# A minibinder against a Microvirus nonstructural protein

The binder covers a mixed surface on a nonstructural protein from Microvirus sp. On one side, a loop carrying an aromatic side chain leads into the start of a helix. Beside it lie several strands and part of another helix, with charged residues scattered among the nonpolar ones.

Target sequence: MKLKLFVVYDAKTESYGVPFFRDFTANAIREWAEVASNKSDKQNQIAKFPADFNLFEIGSFEQATGSLEIYEAKYSLGLASEHVKQDLVPQN

The starting design is a 94-residue minibinder that meets this surface with its helices 3 and 4.

Starting sequence: NRKKEFRDALFDILKELVDFVKKNLKDDEEPLIDKVKKLADSVEKADSSDEFRSVMFEILDFIEELFERTDSYDAHEFLDDIVRKLIKIRNAIN

Predicted complex (target, then binder):
Amino acid sequence: MKLKLFVVYDAKTESYGVPFFRDFTANAIREWAEVASNKSDKQNQIAKFPADFNLFEIGSFEQATGSLEIYEAKYSLGLASEHVKQDLVPQN
Amino acid sequence: NRKKEFRDALFDILKELVDFVKKNLKDDEEPLIDKVKKLADSVEKADSSDEFRSVMFEILDFIEELFERTDSYDAHEFLDDIVRKLIKIRNAIN
């Protein structure tokens, strides 16, 4: 079973956050959309400035062998702003 | 023709989802195939970059439903490969 490895790029700080694993790319995308859409959390910088944050898949971890693969190029899953649903309830 | 390429790629994804439903979700086949037909109409009608992106959100929502209806690792891996293809198409739109 391969776990997928992800990072978030913050364009304001020009840096990446702490990497994290998910079982599937789809799980990371669903979580990304939820974070991007949760404007009720005033501490959520991603929802506040969704065009500043980009989600990348950067590798995989094979549980059967313990092998970690890092991709030659980061695979963009998109800016948080690309994952915000249009018919949001106003929160701010 | 860039729009034709996007439509063709999205139609190919929808064909894969039809095959998936027929193989893995036969008891619910008819209503799920009806959802795919509605998605196909949306793909045919999409013309702007925003409309293509909107259709891809709809397809992602449908794929999430298929994840919820299946428990097999092989089924989930197949769906995840489709998600990755769909994201590649979206990235090419801009």

All structures and outcomes here come from computation, not from experiment. Each mutant is built on the best design so far, called the incumbent, and compared with it. Substitutions always refer to the binder.

## The target's strands and neighbouring helices

The first mutant is K3Q/R53Y/R84M/I87V. Binder K3 (helix 1) and R53 (helix 3) have no lasting contact with the target. On helix 4, R84 lies against target T25 and Y75, makes a backbone hydrogen bond to Y75 and pairs with E57, but also sits near the positive K4. Binder I87 touches target I29 and L77.

After these substitutions, the binder is predicted to hold the target more tightly than the starting design does, and the mutant becomes the incumbent. M84 rests on target E57 and Y75, while V87 keeps L77. Binder K88 and N91 gain packing on target Y75, and binder V83 on target T25, although several polar contacts disappear. Relief of charge repulsion and better packing around the tyrosine may explain the gain, but no substitution is tested alone.

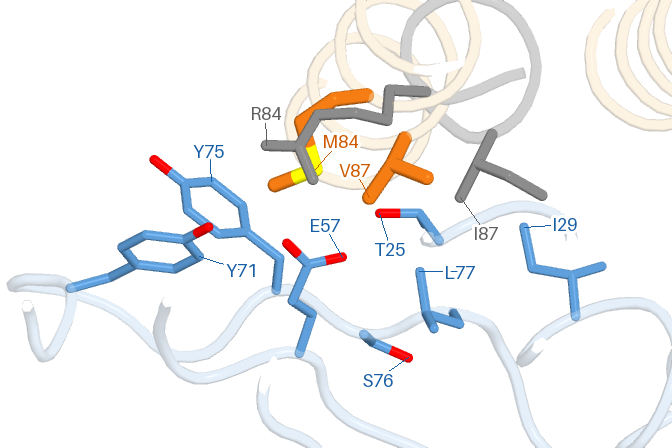
R84M and I87V near target T25, I29, E57, Y75 and L77, with old side chains in gray, new ones in orange and target residues in blue. In every panel, a dashed line is a polar contact in that particular model; the text follows the consensus of the predictions, so the two can differ.

E64V/E68A/E77K/N91E alters both contact helices. On helix 3, E64 and E68 each form a salt bridge with target R30. On helix 4, E77 grazes target F24, and N91 lies on target Y75 and S76, hydrogen bonding to the S76 backbone.

This mutant is modelled to engage the target less strongly than the incumbent and is dropped. V64 reaches target I29, but both salt bridges are gone and A68 only brushes R30. K77 stays marginal, E91 keeps only target Y75, and binder M84 loses its packing on that tyrosine. The missing polar contacts are a plausible cost; unlike asparagine, a charged glutamate side chain cannot donate a hydrogen bond.

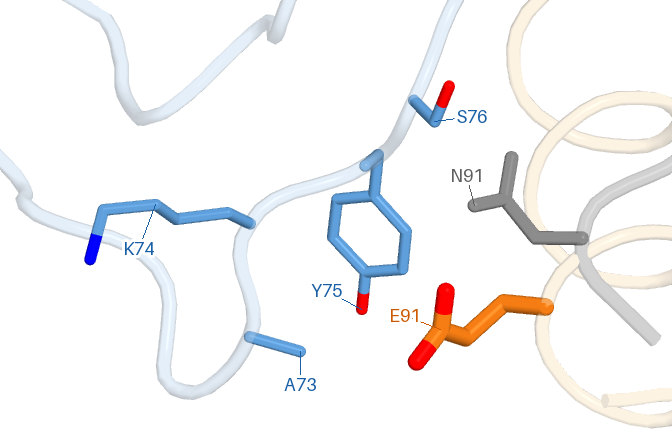
N91E beside target K74, Y75 and S76.

## The target's F24 loop and the helix after it

F57T/H76K replaces two ring side chains. F57, on helix 3, leans on target H83, and H76, on helix 4, lies against target F24.

The predicted interaction gains strength over the incumbent, so both substitutions carry forward. T57 makes no persistent contact, while K76 still covers target F24, as a lysine's long aliphatic stem can. Binder Y53 gains a hydrogen bond to target E82, and binder F67 reaches target N27. Binder R90 trades its salt bridge with E82 for a hydrogen bond to the target's L77 backbone. The benefit may lie in these adjustments and cannot be assigned to either substitution.

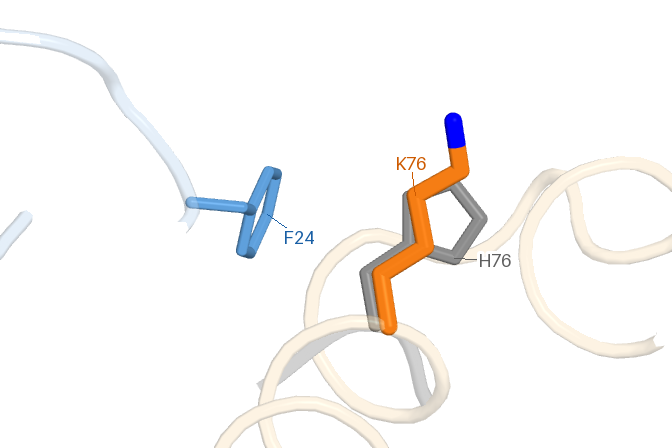
H76K beside target F24.

F67L/K76E changes two residues around the same loop. F67, on helix 3, spans target F24, A26 and N27, and K76 touches F24.

The pair renders the binder much less sticky toward the target in the prediction, and it is discarded. L67 makes only glancing contact with target A26, whereas E76 remains on F24. Leucine probably cannot cover the area that the flat ring does, though the charge reversal may also contribute.

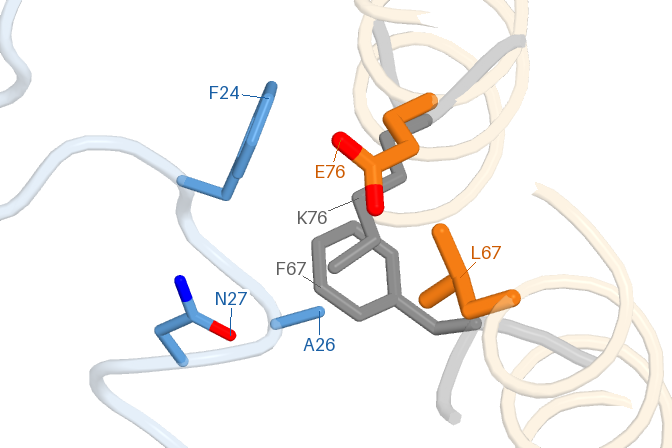
F67L and K76E with target F24, A26 and N27.

E64N/F67T/K76P/D80E involves the same two positions, along with E64, which now rests on target A26, and D80 on helix 4. D80 forms a salt bridge with target K4 and packs against F24 and T25. It also hydrogen bonds to the T25 side chain and to the backbone of T25 and A26.

In this mutant, the binder's computed hold is far weaker, and the incumbent stays. No reliable bound arrangement emerges, so the new contacts are unknown. Possible causes include a proline distorting helix 4, the loss of the F67 ring and a carboxylate moved out of place.

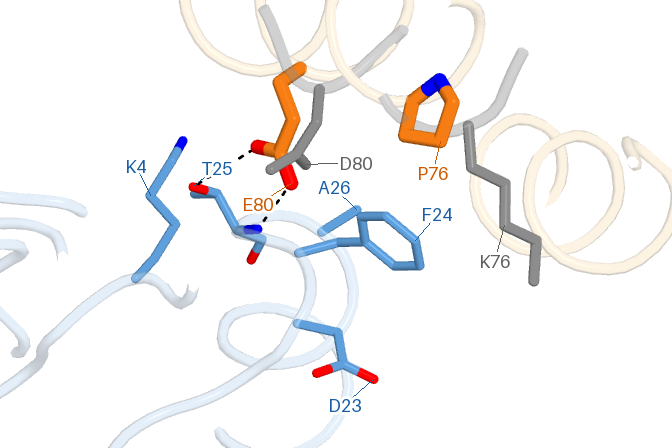
D80E and K76P with target K4, F24, T25 and A26.

E64L changes only the helix 3 glutamate that lies against target A26.

With leucine there, the binder is expected to grip the target more tightly than the incumbent does, and the substitution is kept. L64 touches both A26 and I29 of the target. Binder L60 also settles onto I29, and binder E68 packs against target R30. A hydrocarbon side chain probably suits this nonpolar face of the target helix better than a carboxylate, which is costly to shield from water.

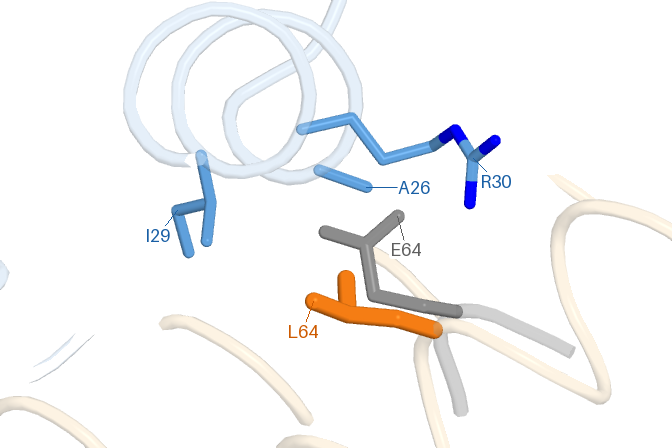
E64L with target A26, I29 and R30.

## From target E82 and H83 across to T25

T57M/A92K alters a helix 3 threonine and a helix 4 alanine, neither in steady contact with the target.

The modelled interaction loses strength against the incumbent, and neither change is retained. M57 reaches target H83 and binder R90 regains its salt bridge with target E82. However, binder Y53 loses its hydrogen bond to E82, and binder L64 comes off target I29. The added contacts may come at the expense of a better fit elsewhere, although an effect of A92K cannot be excluded.

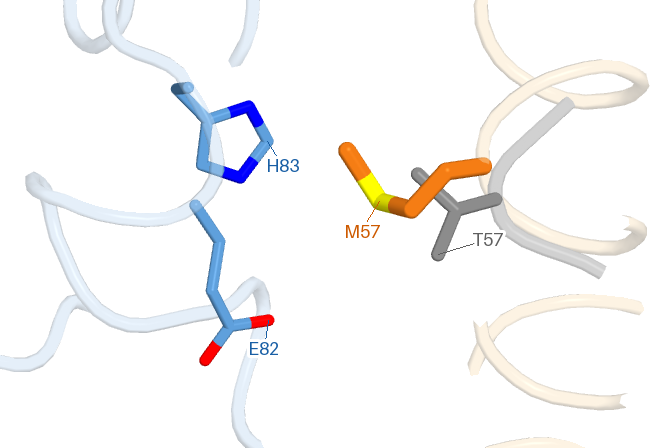
T57M beside target E82 and H83.

Y53W/L60Q/E68S/D80L runs across the interface. Along helix 3, Y53 packs on and hydrogen bonds to target E82, L60 touches target I29, and E68 pairs with target R30. D80 holds its polar network with target K4, T25 and A26.

This mutant is predicted to engage the target far less strongly than the incumbent and is set aside. It cannot be placed on the target with any certainty. Leucine can make none of the aspartate's side-chain hydrogen bonds, which is a likely cause, but the other substitutions may share the blame.

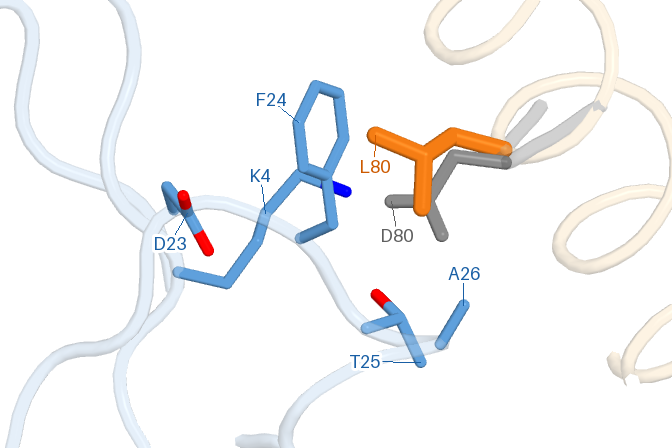
D80L, with the mutant laid onto the earlier design's pose, near target K4, F24, T25 and A26.

## Outside the contact surface

S49A replaces a helix 3 serine that makes no regular contact with the target.

The substitution leaves the binder no more or less sticky in the prediction, so the incumbent keeps S49. Alanine also stays clear of the target, suggesting that the hydroxyl matters little to the interface.

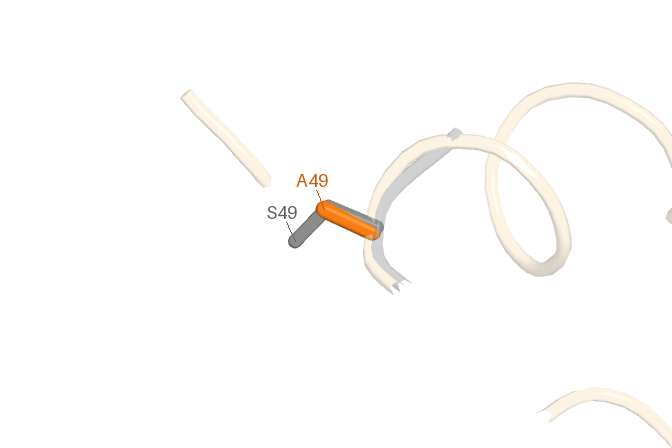
S49A, with no target residue near enough to draw.

V18A shortens a side chain on helix 1, also off the binding face.

The binder's expected hold is essentially unchanged, and V18 stays. A18 gains no target contact. Any effect on the stability of the binder's own fold is a separate question.

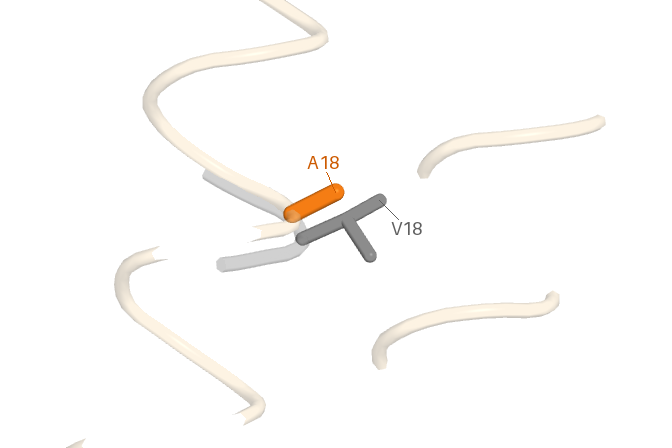
V18A, with no target residue in drawing range.

## Around target F24, T25 and I29

Y73W enlarges an aromatic residue on helix 4 that lies against target F24.

After Y73W, the binder is computed to hold on about as tightly as the incumbent, which remains in place. W73 keeps target F24 and adds M1, and binder E77 also packs on F24. The extra contacts bring no clear gain, perhaps because tyrosine already supplies the useful aromatic surface.

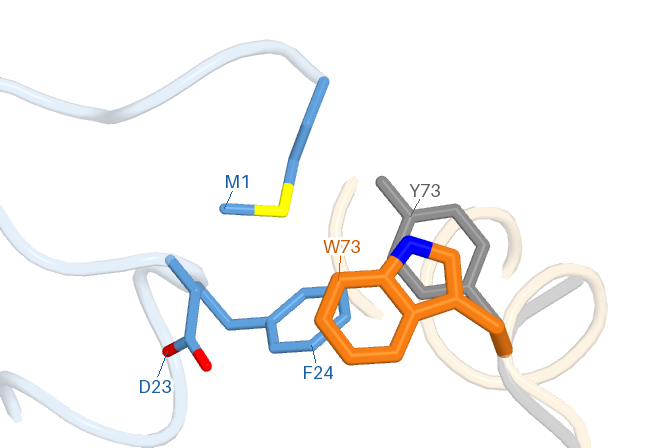
Y73W with target M1, D23 and F24.

D80F puts an aromatic ring in place of the aspartate that pairs with target K4 and hydrogen bonds to T25 and A26.

The mutant's predicted engagement is far weaker than the incumbent's, and it is rejected. No dependable binding pose is found, and here a single substitution is responsible. Target T25 and A26 begin a helix, where backbone NH groups lack their usual partners. Aspartate probably caps this helix end while balancing the charge of K4, and a bulky phenylalanine can do neither.

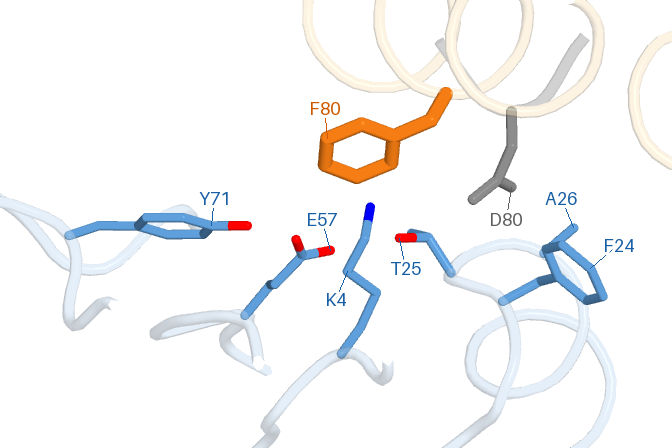
D80F among target K4, F24, T25, A26 and E57.

L64I swaps the helix 3 leucine on target A26 and I29 for its beta-branched isomer.

The modelled interaction roughly keeps the strength of the incumbent, and L64 is retained. I64 touches target I29 but no longer A26. Nonpolar character thus seems to matter more here than exact branching.

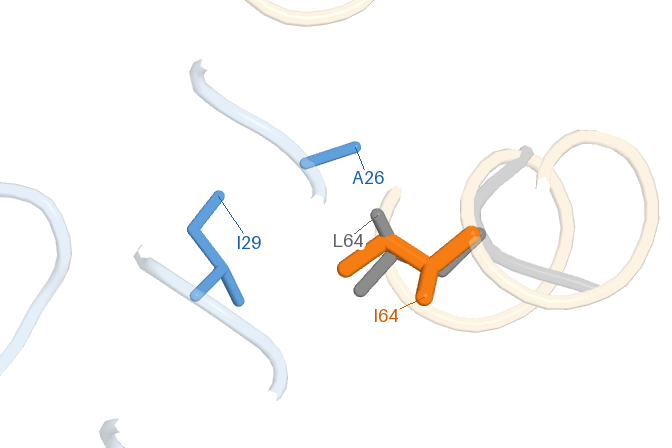
L64I beside target A26 and I29.

## Along binder helices 3 and 4

R69K exchanges one positive side chain for another at a helix 3 position with no stable target contact.

The change is predicted to make the binder neither stickier nor less sticky, and it is not adopted. K69 has no target partner either. Binder E68 loses its packing against target R30, apparently at little cost.

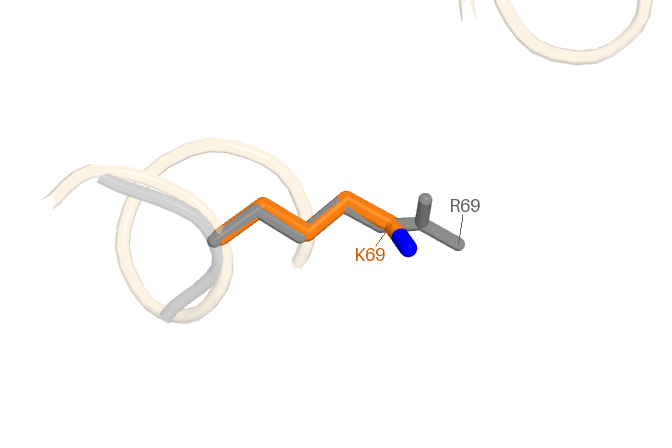
R69K, with no target residue close enough to appear.

F67Y/D80E/R90I/N91A alters the ring on target F24, A26 and N27, as well as the aspartate at the start of the target helix. It also replaces R90 and N91 on helix 4, which hydrogen bond to the target backbone at L77 and S76, respectively.

In this mutant, the predicted hold is far weaker, and the incumbent stands. The complex is too uncertain for contacts to be read. Glutamate keeps the charge at position 80 but may be too long for the capping geometry. The lost hydrogen bonding groups at 90 and 91, or the added hydroxyl at 67, could also be responsible.

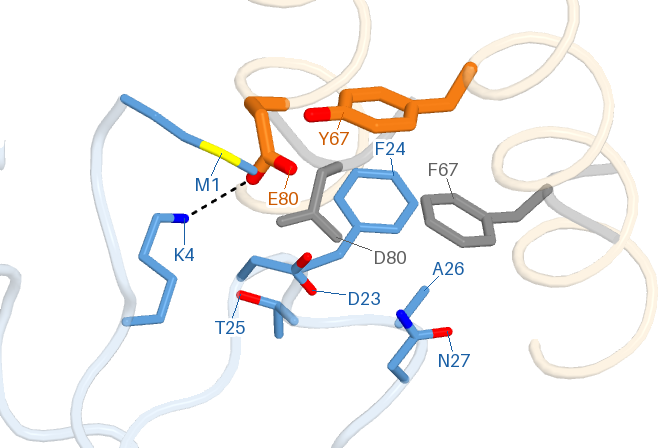
D80E and F67Y with target K4, F24, T25, A26 and N27.

T57M/Y73Q changes the helix 3 threonine, which has no steady partner, and the helix 4 tyrosine that rests on target F24.

The computed interaction loses strength against the incumbent, so the mutant is dropped. M57 only skims target E82 and H83, and Q73 scarcely reaches F24. As in T57M/A92K, binder R90 pairs with target E82 while binder L64 leaves target I29. That repetition suggests methionine shifts the fit, though losing the aromatic ring may add to the cost.

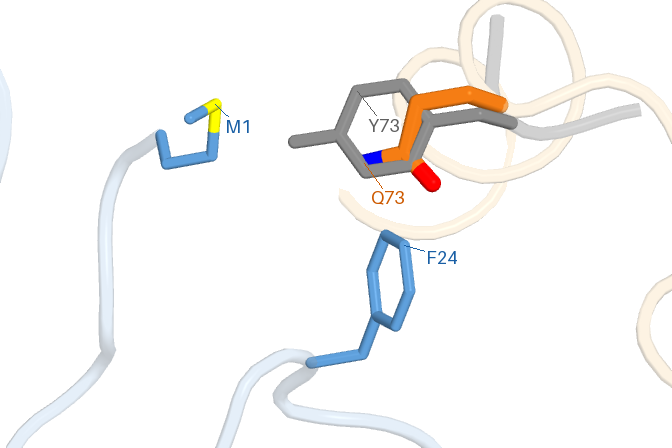
Y73Q beside target M1 and F24.

## The whole interface

The best design is the incumbent established by E64L, which carries K3Q/R53Y/F57T/E64L/H76K/R84M/I87V. It is predicted to bind far better than the starting design, and its interface is modelled with confidence.

Final sequence: NRQKEFRDALFDILKELVDFVKKNLKDDEEPLIDKVKKLADSVEKADSSDEFYSVMTEILDFILELFERTDSYDAKEFLDDIVMKLVKIRNAIN

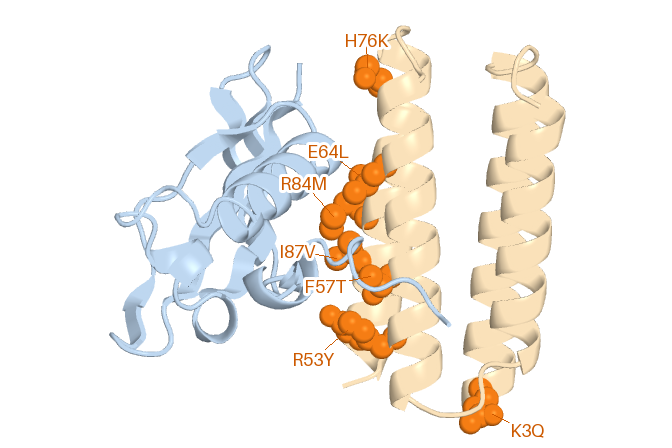
The final complex, with the target in pale blue, the binder in pale orange and side chains that differ from the start as orange spheres.

Above all, the predictions favor an aspartate at binder position 80, where it meets target K4 and the backbone of T25 and A26. Every mutant that replaces it, even with glutamate, loses a defined pose, although only D80F tests the position alone.

Around that anchor, they favor nonpolar cover for target F24, A26 and I29. This means phenylalanine at binder position 67, tyrosine or tryptophan at 73, and leucine or isoleucine at 64, supported by L60 and K76. Along the target's strands, the preferred design packs M84, V87 and K88 over target Y75 and L77, while binder R90 and N91 hydrogen bond to the backbone. At the edges, binder E68 pairs with target R30, and binder Y53 with target E82. Apart from leucine or isoleucine at 64 and the aromatic swap at 73, these preferences rest on combined substitutions or on contacts alone.

The changes to avoid, again judged mostly from combined mutants, are replacing D80, shrinking F67, placing proline or glutamate at 76, putting methionine at 57, and removing the polar partners of target R30 and the strand backbone. Small changes away from the interface, at binder positions 18, 49 and 69, offer no predicted gain.